# Side-chain replacements in a nanobody against a DUF1508 protein

The target is a bacterial DUF1508 domain-containing protein.

Target sequence: MFEVFQSESTGKFYFRLKAGNGEVILQSQAYKDKSGALNGVESVKKNGASEDNFETKEAANGKGYFLLKAGNGQTIGQSQQYKTASGLKNGIQSIIKNSGGEVKDLTA

Starting nanobody, numbered sequentially along the chain: EVQLLESGGGEVQPGGSLRLSCAASGFDIEFQDMSWYRQAPGKQREWVSTISYDGHTEYAESVKGRFTISRDNAKNTLYLQMSSLRAEDTAVYYCATTAWAPDRLGRSDVKEYWGQGTLVTVKP

The two are predicted to dock like this:
């Protein structure tokens, strides 16, 4: 399930993708307005079903994370950090499973 | 632009306490993983603690039970409460995050950002 929400401190809009257990599996950049966040959700639906669109990275603490990419190299989402390679791989599969989910607008 | 600014370092006796602060600007700390690292003289930088964007906390084994990571989202500030300090805790402490920024072609991307560091000295 996607959630669209607004930061109380900056007024910027975000989306996040949750797994069925409520875990946040993908987080967006800040958007100036809600339409940008909604367009980002559509980009995740379009691109998030293919393993080829994920770029894996290593943080300074040795943990892995991944970025979801659109065409032209834009980054649409950032994962949490994972202790193990298998956790990271499972995280990518969780995105693929959930990328077609419903959108909940928390700003209404 | 993204900036991280540490403060609160200083000299302390063994067994003492300090609270470090990391003031963030250019992004919301609530929605990012935030970490503390430290580097002792002549040593490689080592991870100390992380608070994940879902609120989970993790600690290096060497500081577990003595250090507490937290954040104040209203002040956009990350904290490290250090207790029971030891000589081996002497280091420059850095906060760090991955945050959104454009690449050279103007495309959205994610980059690592680091503060300048704050020195903690635990007297022998």
């Amino acid at each position: 399930m996607f959630e669209v929400f607004q930061s109380e401190s900056t007024g910027k809009f975000y989306f996040r993708l949750k797994a069925g257990n409520g875990e946040v599996i993908l987080q967006s950049q800040a958007y100036k307005d809600k339409s940008g966040a909604l367009n980002g959700v559509e980009s995740v639906k379009k691109n998030g079903a293919s393993e080829d669109n994920f770029e894996t990275k290593e943080a300074a603490n040795g943990k892995g994370y991944f970025l979801l990419k659109a065409g032209n190299g834009q980054t649409i989402g950032q994962s949490q950090q994972y202790k193990t390679a298998s956790g990271l791989k499972n995280g990518i599969q969780s995105i693929i499973k959930n990328s077609g989910g419903e959108v909940k607008d928390l700003t209404a | 632009e993204v900036q991280l600014l540490e403060s609160g370092g200083g000299e302390v006796q063994p067994g003492g306490s300090l609270r470090l602060s990391c003031a963030a600007s250019g992004f919301d700390i609530e929605f990012q993983d935030m970490s503390w690292y430290r580097q002792a003289p002549g040593k490689q930088r080592e991870w100390v603690s992380t608070i994940s964007y879902d609120g989970h906390t993790e600690y290096a084994e060497s500081v577990k039970g003595r250090f507490t990571i937290s954040r104040d989202n209203a002040k956009n500030t990350l904290y490290l409460q250090m207790s029971s300090l030891r000589a081996e805790d002497t280091a420059v402490y850095y906060c760090a995050t991955t945050a959104w920024a454009p690449d050279r072609l103007g495309r959205s991307d994610v980059k690592e950002y680091w503060g300048q560091g704050t020195l903690v000295t635990v007297k022998p």

All structures and binding effects described here are computed predictions, and none has been measured.

## Round 1: V110Y

The starting nanobody is the first template, the best design so far. Its V110, in CDR3, rests against target L67 and Q78. Replacing it with tyrosine gives a variant that is inferior by the score.

Y110 keeps these partners and adds target T75, but binder T98 loses its hydrogen bond to target Q78, and binder R107 leaves target G73 and Q74. The large ring probably fits only by displacing the surrounding loop.

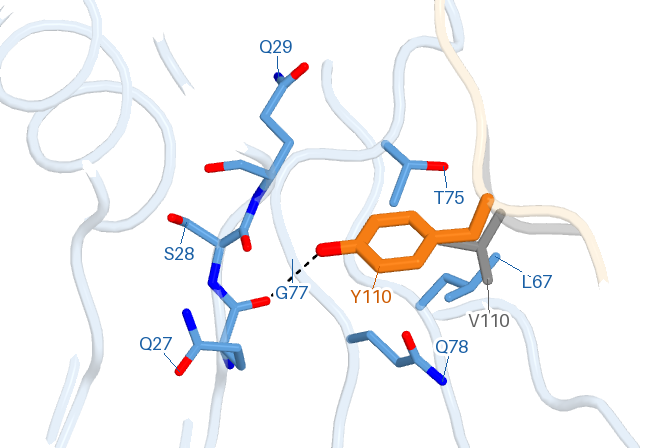
V110Y near target L67, T75 and Q78, with the old side chain gray, the new one orange and target residues blue. The close-ups each come from a single predicted structure, whose polar contacts are dashed; the text counts only contacts that most of the models share.

## Round 2: Q32D + D109H + V110I

In the template, Q32 hydrogen-bonds to target Q78, D109 forms a salt bridge with target K69 and a hydrogen bond with T75, and V110 touches target L67 and Q78. By the score, the combination is inferior.

No reliable binding geometry emerges. Removing the charge opposite target K69 is a plausible cause, though the replacements cannot be judged separately.

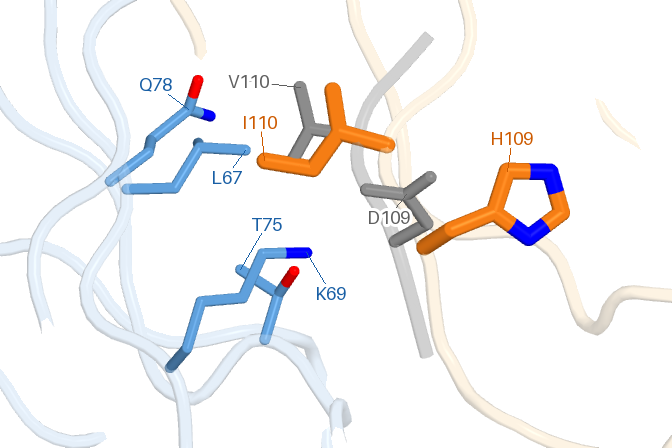
V110I and D109H beside target L67, K69, T75 and Q78.

## Round 3: S108T

Binder S108 pairs with target T75, backbone to backbone. Threonine here leaves the score essentially unchanged, and the template stays.

T108 preserves the pairing, touches target Q29 and hydrogen-bonds to Q74. An interaction made by the main chain can presumably tolerate an extra methyl group.

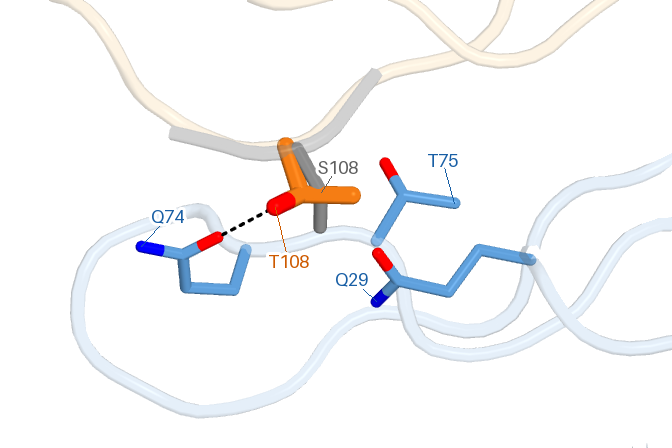
S108T with target Q29, Q74 and T75.

## Round 4: E112V

Late in CDR3, E112 hydrogen-bonds to the backbone of target A60. The valine variant is about level with the template and is not carried forward.

V112 makes no lasting contact, which suggests that the original bond contributes little, perhaps because water competes for it.

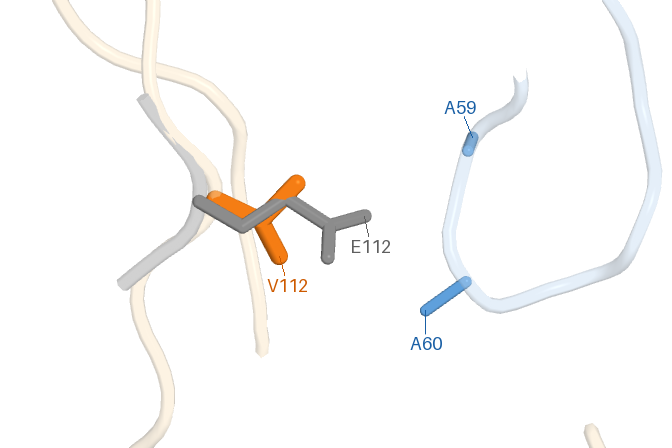
E112V near target A59 and A60.

## Round 5: Y53F + T98L + W100F

Binder Y53 lies against target V24, Q27 and Q80, bonding to the backbones of V24 and Q80. Binder T98 hydrogen-bonds to target Q78, while W100 covers target S28, Q29 and T75 through Q78 and bonds to the S28 backbone. Together the replacements are superior by the score, and this variant becomes the template.

Those hydrogen bonds disappear. F53 retains target V24, F100 covers most of the tryptophan's patch, and L98 reaches target Y65. Nonpolar packing may more than repay the lost bonds, but no single replacement can take the credit.

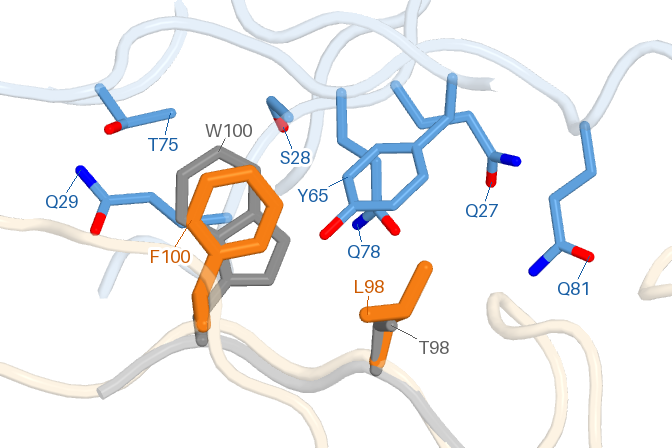
W100F and T98L among target S28, Q29, Y65, T75 and Q78.

## Round 6: F31L + L98W + S108Y

In the new template, F31 contacts target F5, S7 and Y14, L98 meets target Y65, and S108 hydrogen-bonds to target Q29, Q74 and T75. This set proves far inferior by the score.

The nanobody can no longer be placed with confidence. Large rings at 98 and 108 may crowd the interface, and losing the ring at 31 may add to the cost.

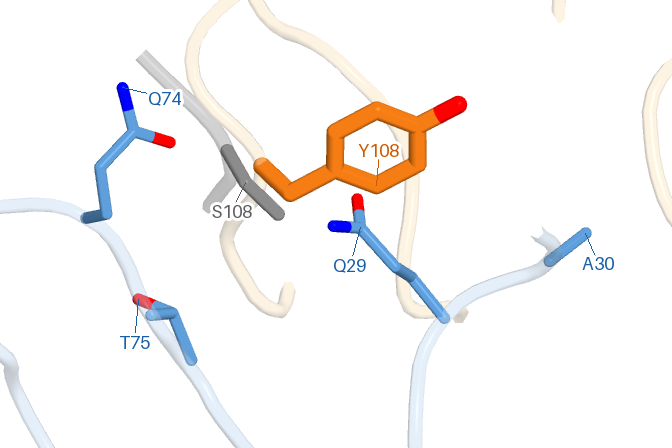
S108Y laid onto the template's pose, near target Q29, A30, Q74 and T75.

## Round 7: F53H

F53, in CDR2, leans on target V24. With histidine in its place, the design is inferior by the score.

H53 still touches V24, so the contacts alone do not explain the drop. A smaller, more polar ring may be a poorer partner for valine.

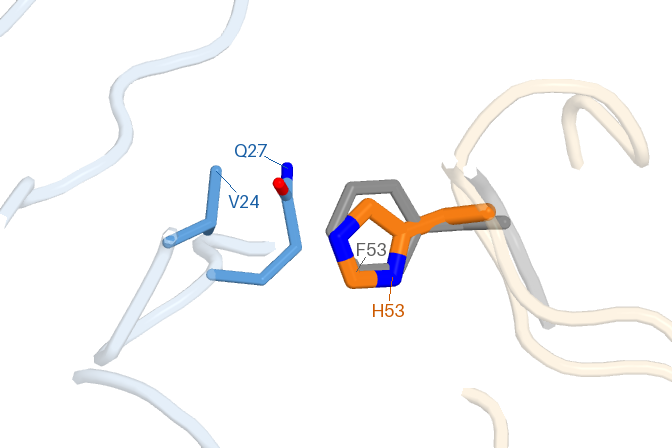
F53H beside target V24 and Q27.

## Round 8: L98F + F100M + E112M

Binder L98 touches target Y65, F100 spans target S28, Q29, T75, G77 and Q78, and E112 contacts target A60. The score marks the variant as far inferior.

Its position on the target is uncertain. Since E112 proved dispensable in round 4, suspicion falls on the added bulk at 98 or the exchange of a flat ring for a flexible chain at 100.

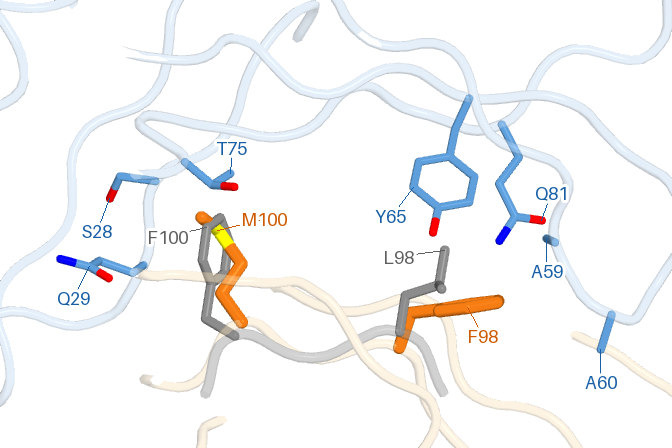
F100M and L98F near target S28, Q29, Y65 and T75.

## Round 9: E30S + S108P + E112D

Binder E30 has no persistent partner, S108 bonds to target Q29, Q74 and T75, and E112 meets target A60. The result is inferior by the score.

The nanobody docks differently. P108 lies by target E23, V24 and Q80, D112 sits along target S7 to S9 near the like charge of E8, and S30 remains free. Proline lacks an amide hydrogen and restricts the backbone, so it may disfavor the original loop arrangement.

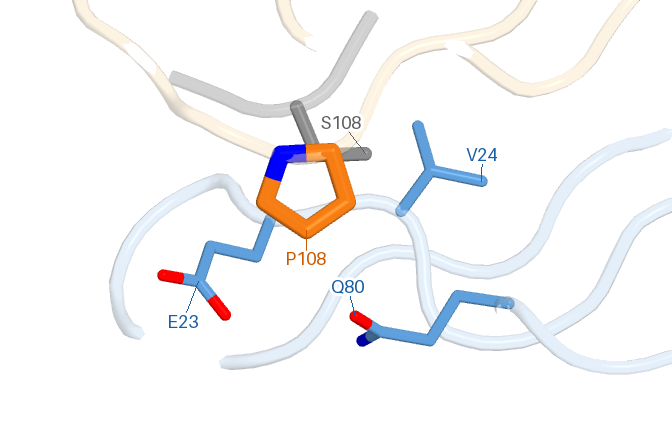
S108P near target E23, V24 and Q80, with the old binder laid onto the new pose.

## Round 10: F31W

In CDR1, F31 nestles against target F5, S7 and Y14. Enlarging it to tryptophan makes the design inferior by the score.

W31 keeps target F5 and Y14, trades S7 for R16, and hydrogen-bonds through its backbone to Q27. These contacts show no obvious defect, although the larger ring may fit the site less comfortably.

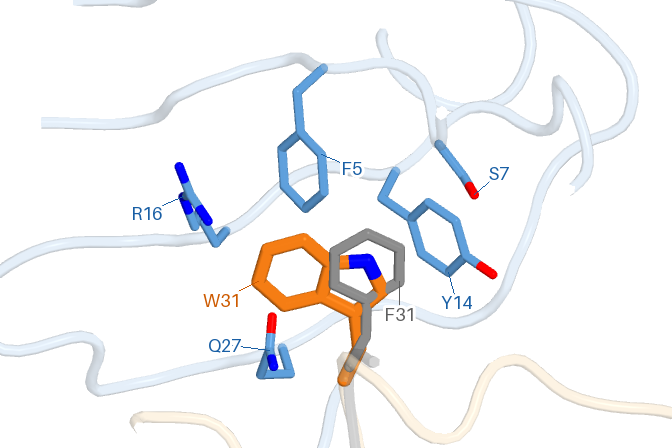
F31W among target F5, S7, Y14, R16 and Q27.

## Round 11: D28G + R107Q + S108A

Binder D28 hydrogen-bonds to target T10 and Y14, R107 lies along target G73 and Q74, and S108 bonds to target Q29, Q74 and T75. By the score, this variant is far inferior.

G28 offers only a backbone bond to target Y14. Q107 touches target Q74 and bonds to the N72 backbone, while A108 stays paired with target T75 but loses Q29 and Q74. Stripping the polar side chains from 28 and 108 probably contributes.

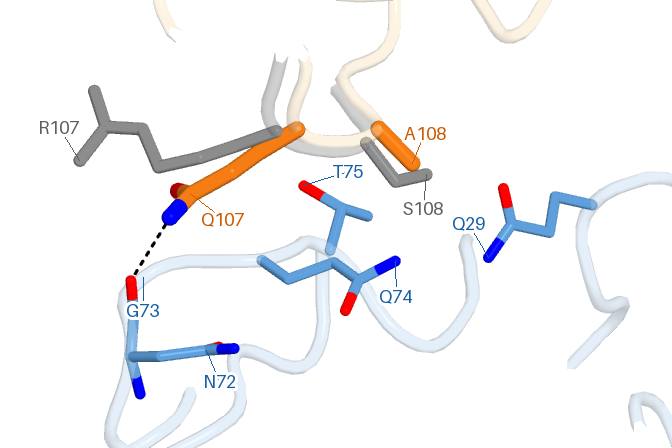
S108A and R107Q with target Q29 and N72 through T75.

## Round 12: D28L

Here D28, the partner of target T10 and Y14, is replaced alone. Leucine is far inferior by the score.

No dependable pose is found. Leucine resembles aspartate in shape but cannot accept hydrogen bonds from the target's hydroxyl groups, which suggests that these bonds help anchor CDR1.

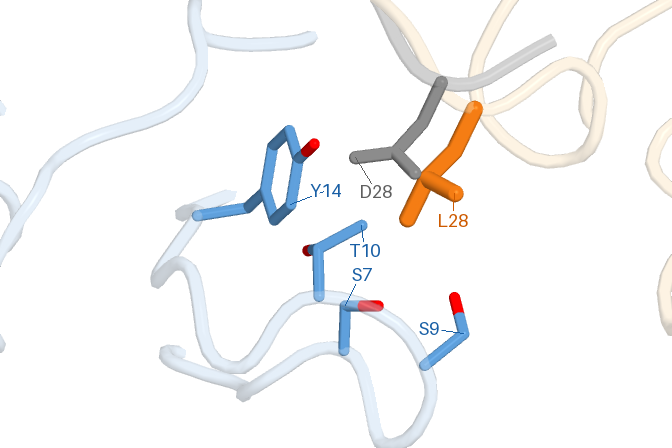
D28L near target S7, S9, T10 and Y14.

## Round 13: F31Y + S108P + E112D

The template's F31 contacts target F5, S7 and Y14, its S108 bonds to target Q29, Q74 and T75, and its E112 meets target A60. Changing them together yields a design far inferior by the score.

In a different pose, Y31 bonds to target K57 and touches Y65 and L67, while P108 and D112 find much the same partners as in round 9. The recurrence points to one or both shared replacements as the cause of the move.

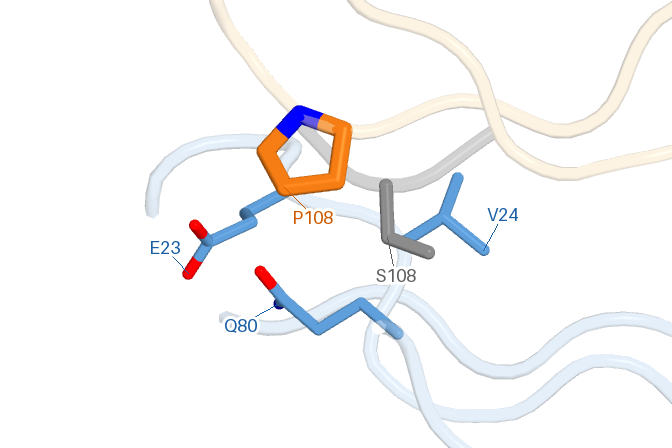
S108P beside target E23, V24 and Q80, with the old binder superimposed on the new pose.

## Round 14: D28V + F31Y + S108P

Binder D28 bonds to target T10 and Y14, F31 adjoins target F5, S7 and Y14, and S108 pairs with target T75. Against the template, the variant is far inferior by the score.

The pose shifts: V28 meets target A30, Y31 touches target F5, Y14 and Q27, and P108 keeps a backbone bond with target T75. Binder E58 loses its salt bridge to target K83, and binder R107 leaves target G73. Given round 12, the loss of aspartate is a likely contributor.

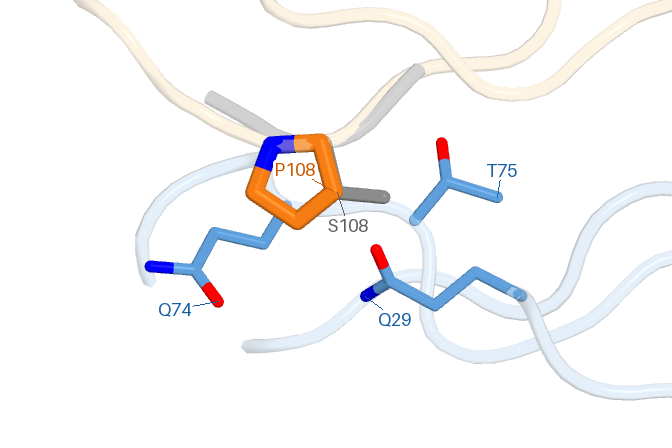
S108P with target Q29, Q74 and T75.

## Round 15: D28N + F53H + V110L

In the template, D28 bonds to target T10 and Y14, F53 touches target V24, and V110 rests on target L67 and Q78. These replacements are inferior by the score.

The binding mode changes. N28 grazes target A59, A60 and Q81, H53 meets target Q29, and L110 lies among target F5, R16, V24 and Q27. F53H is unfavorable alone and may explain part of the decline, but the cause of the move is unresolved.

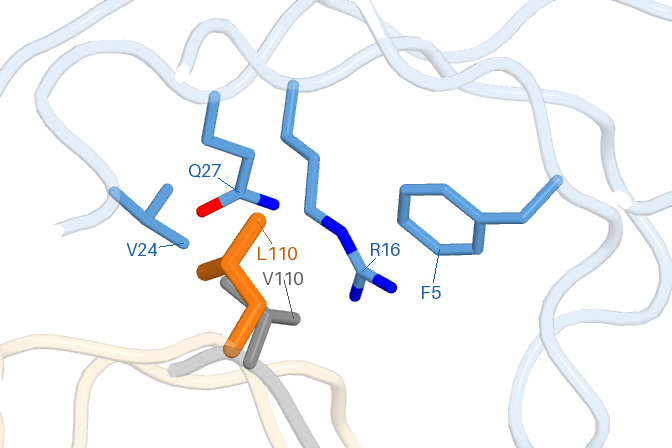
V110L near target F5, R16, V24 and Q27, with the old binder laid onto the new pose.

## Round 16: D33Y

D33, in CDR1, makes only glancing contact with target Q81. Tyrosine is far superior by the score and joins the template.

Y33 lies against target Q80 and Q81, hydrogen-bonding to Q80 and to the Q81 backbone. Binder F53 also gains contact with target S79, and binder D54 bonds to target Q80. The ring probably fills space that aspartate cannot reach, while its hydroxyl suits the polar surroundings.

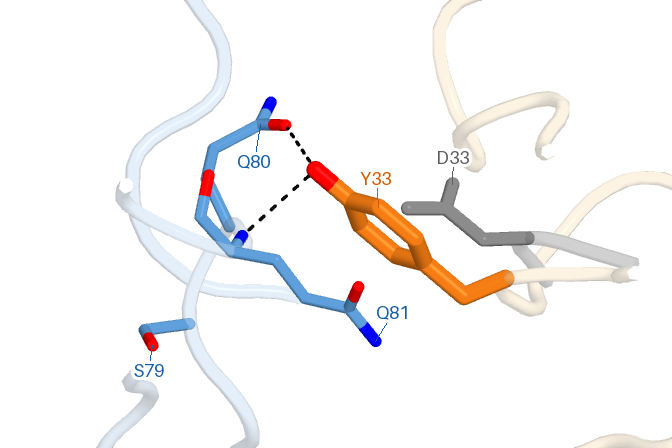
D33Y beside target S79, Q80 and Q81.

## Round 17: F31L

Binder F31 now contacts target F5, S7, Y14 and Q27. With leucine there, the design is far inferior by the score.

L31 keeps only target F5 and Y14. The smaller, nonaromatic side chain seems to underfill a site where tryptophan also falls short, implying a close match to phenylalanine.

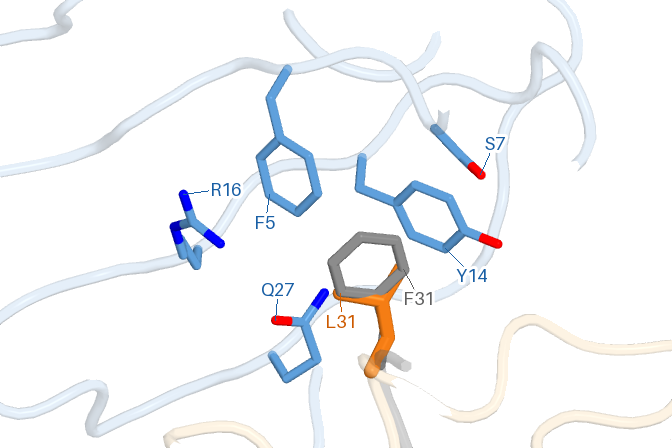
F31L among target F5, S7, Y14, R16 and Q27.

## The resulting design: D33Y + Y53F + T98L + W100F

The best design of the series carries the replacements from rounds 5 and 16. It is far superior to the start by the score, and its interface is predicted with confidence.

Final sequence: EVQLLESGGGEVQPGGSLRLSCAASGFDIEFQYMSWYRQAPGKQREWVSTISFDGHTEYAESVKGRFTISRDNAKNTLYLQMSSLRAEDTAVYYCATLAFAPDRLGRSDVKEYWGQGTLVTVKP

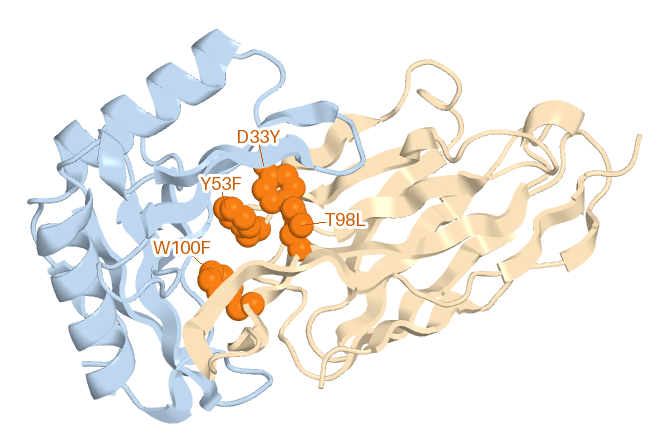
The whole complex, with the target pale blue, the binder pale orange and the side chains that differ from the start as orange spheres.

## What the predictions favor

The clearest preferences lie in CDR1: aspartate at 28 for the hydroxyls of target S7, T10 and Y14, phenylalanine at 31 against target F5 and Y14, and tyrosine at 33 across target Q80 and Q81. Binder F53, L98 and F100 are favored as a group, presenting nonpolar surfaces to target V24, Y65 and the patch around G77, respectively.

In CDR3, the favored designs keep a small residue at 108, serine or threonine, paired with target T75, and a compact valine at 110 against target L67. They also retain salt bridges from binder D109 to target K69 and from binder E58 to target K63 and K83, while framework Y37, W47 and W114 cover target A60 and N61. These salt bridges and framework contacts are not tested individually. Position 112 appears less demanding, since it tolerates valine.

For predicted binding, the replacements to avoid are a hydrophobic residue at 28, leucine or tryptophan at 31, histidine at 53 and tyrosine at 110. Aromatic residues at 98 and proline at 108 also look unfavorable, although that evidence comes only from combinations.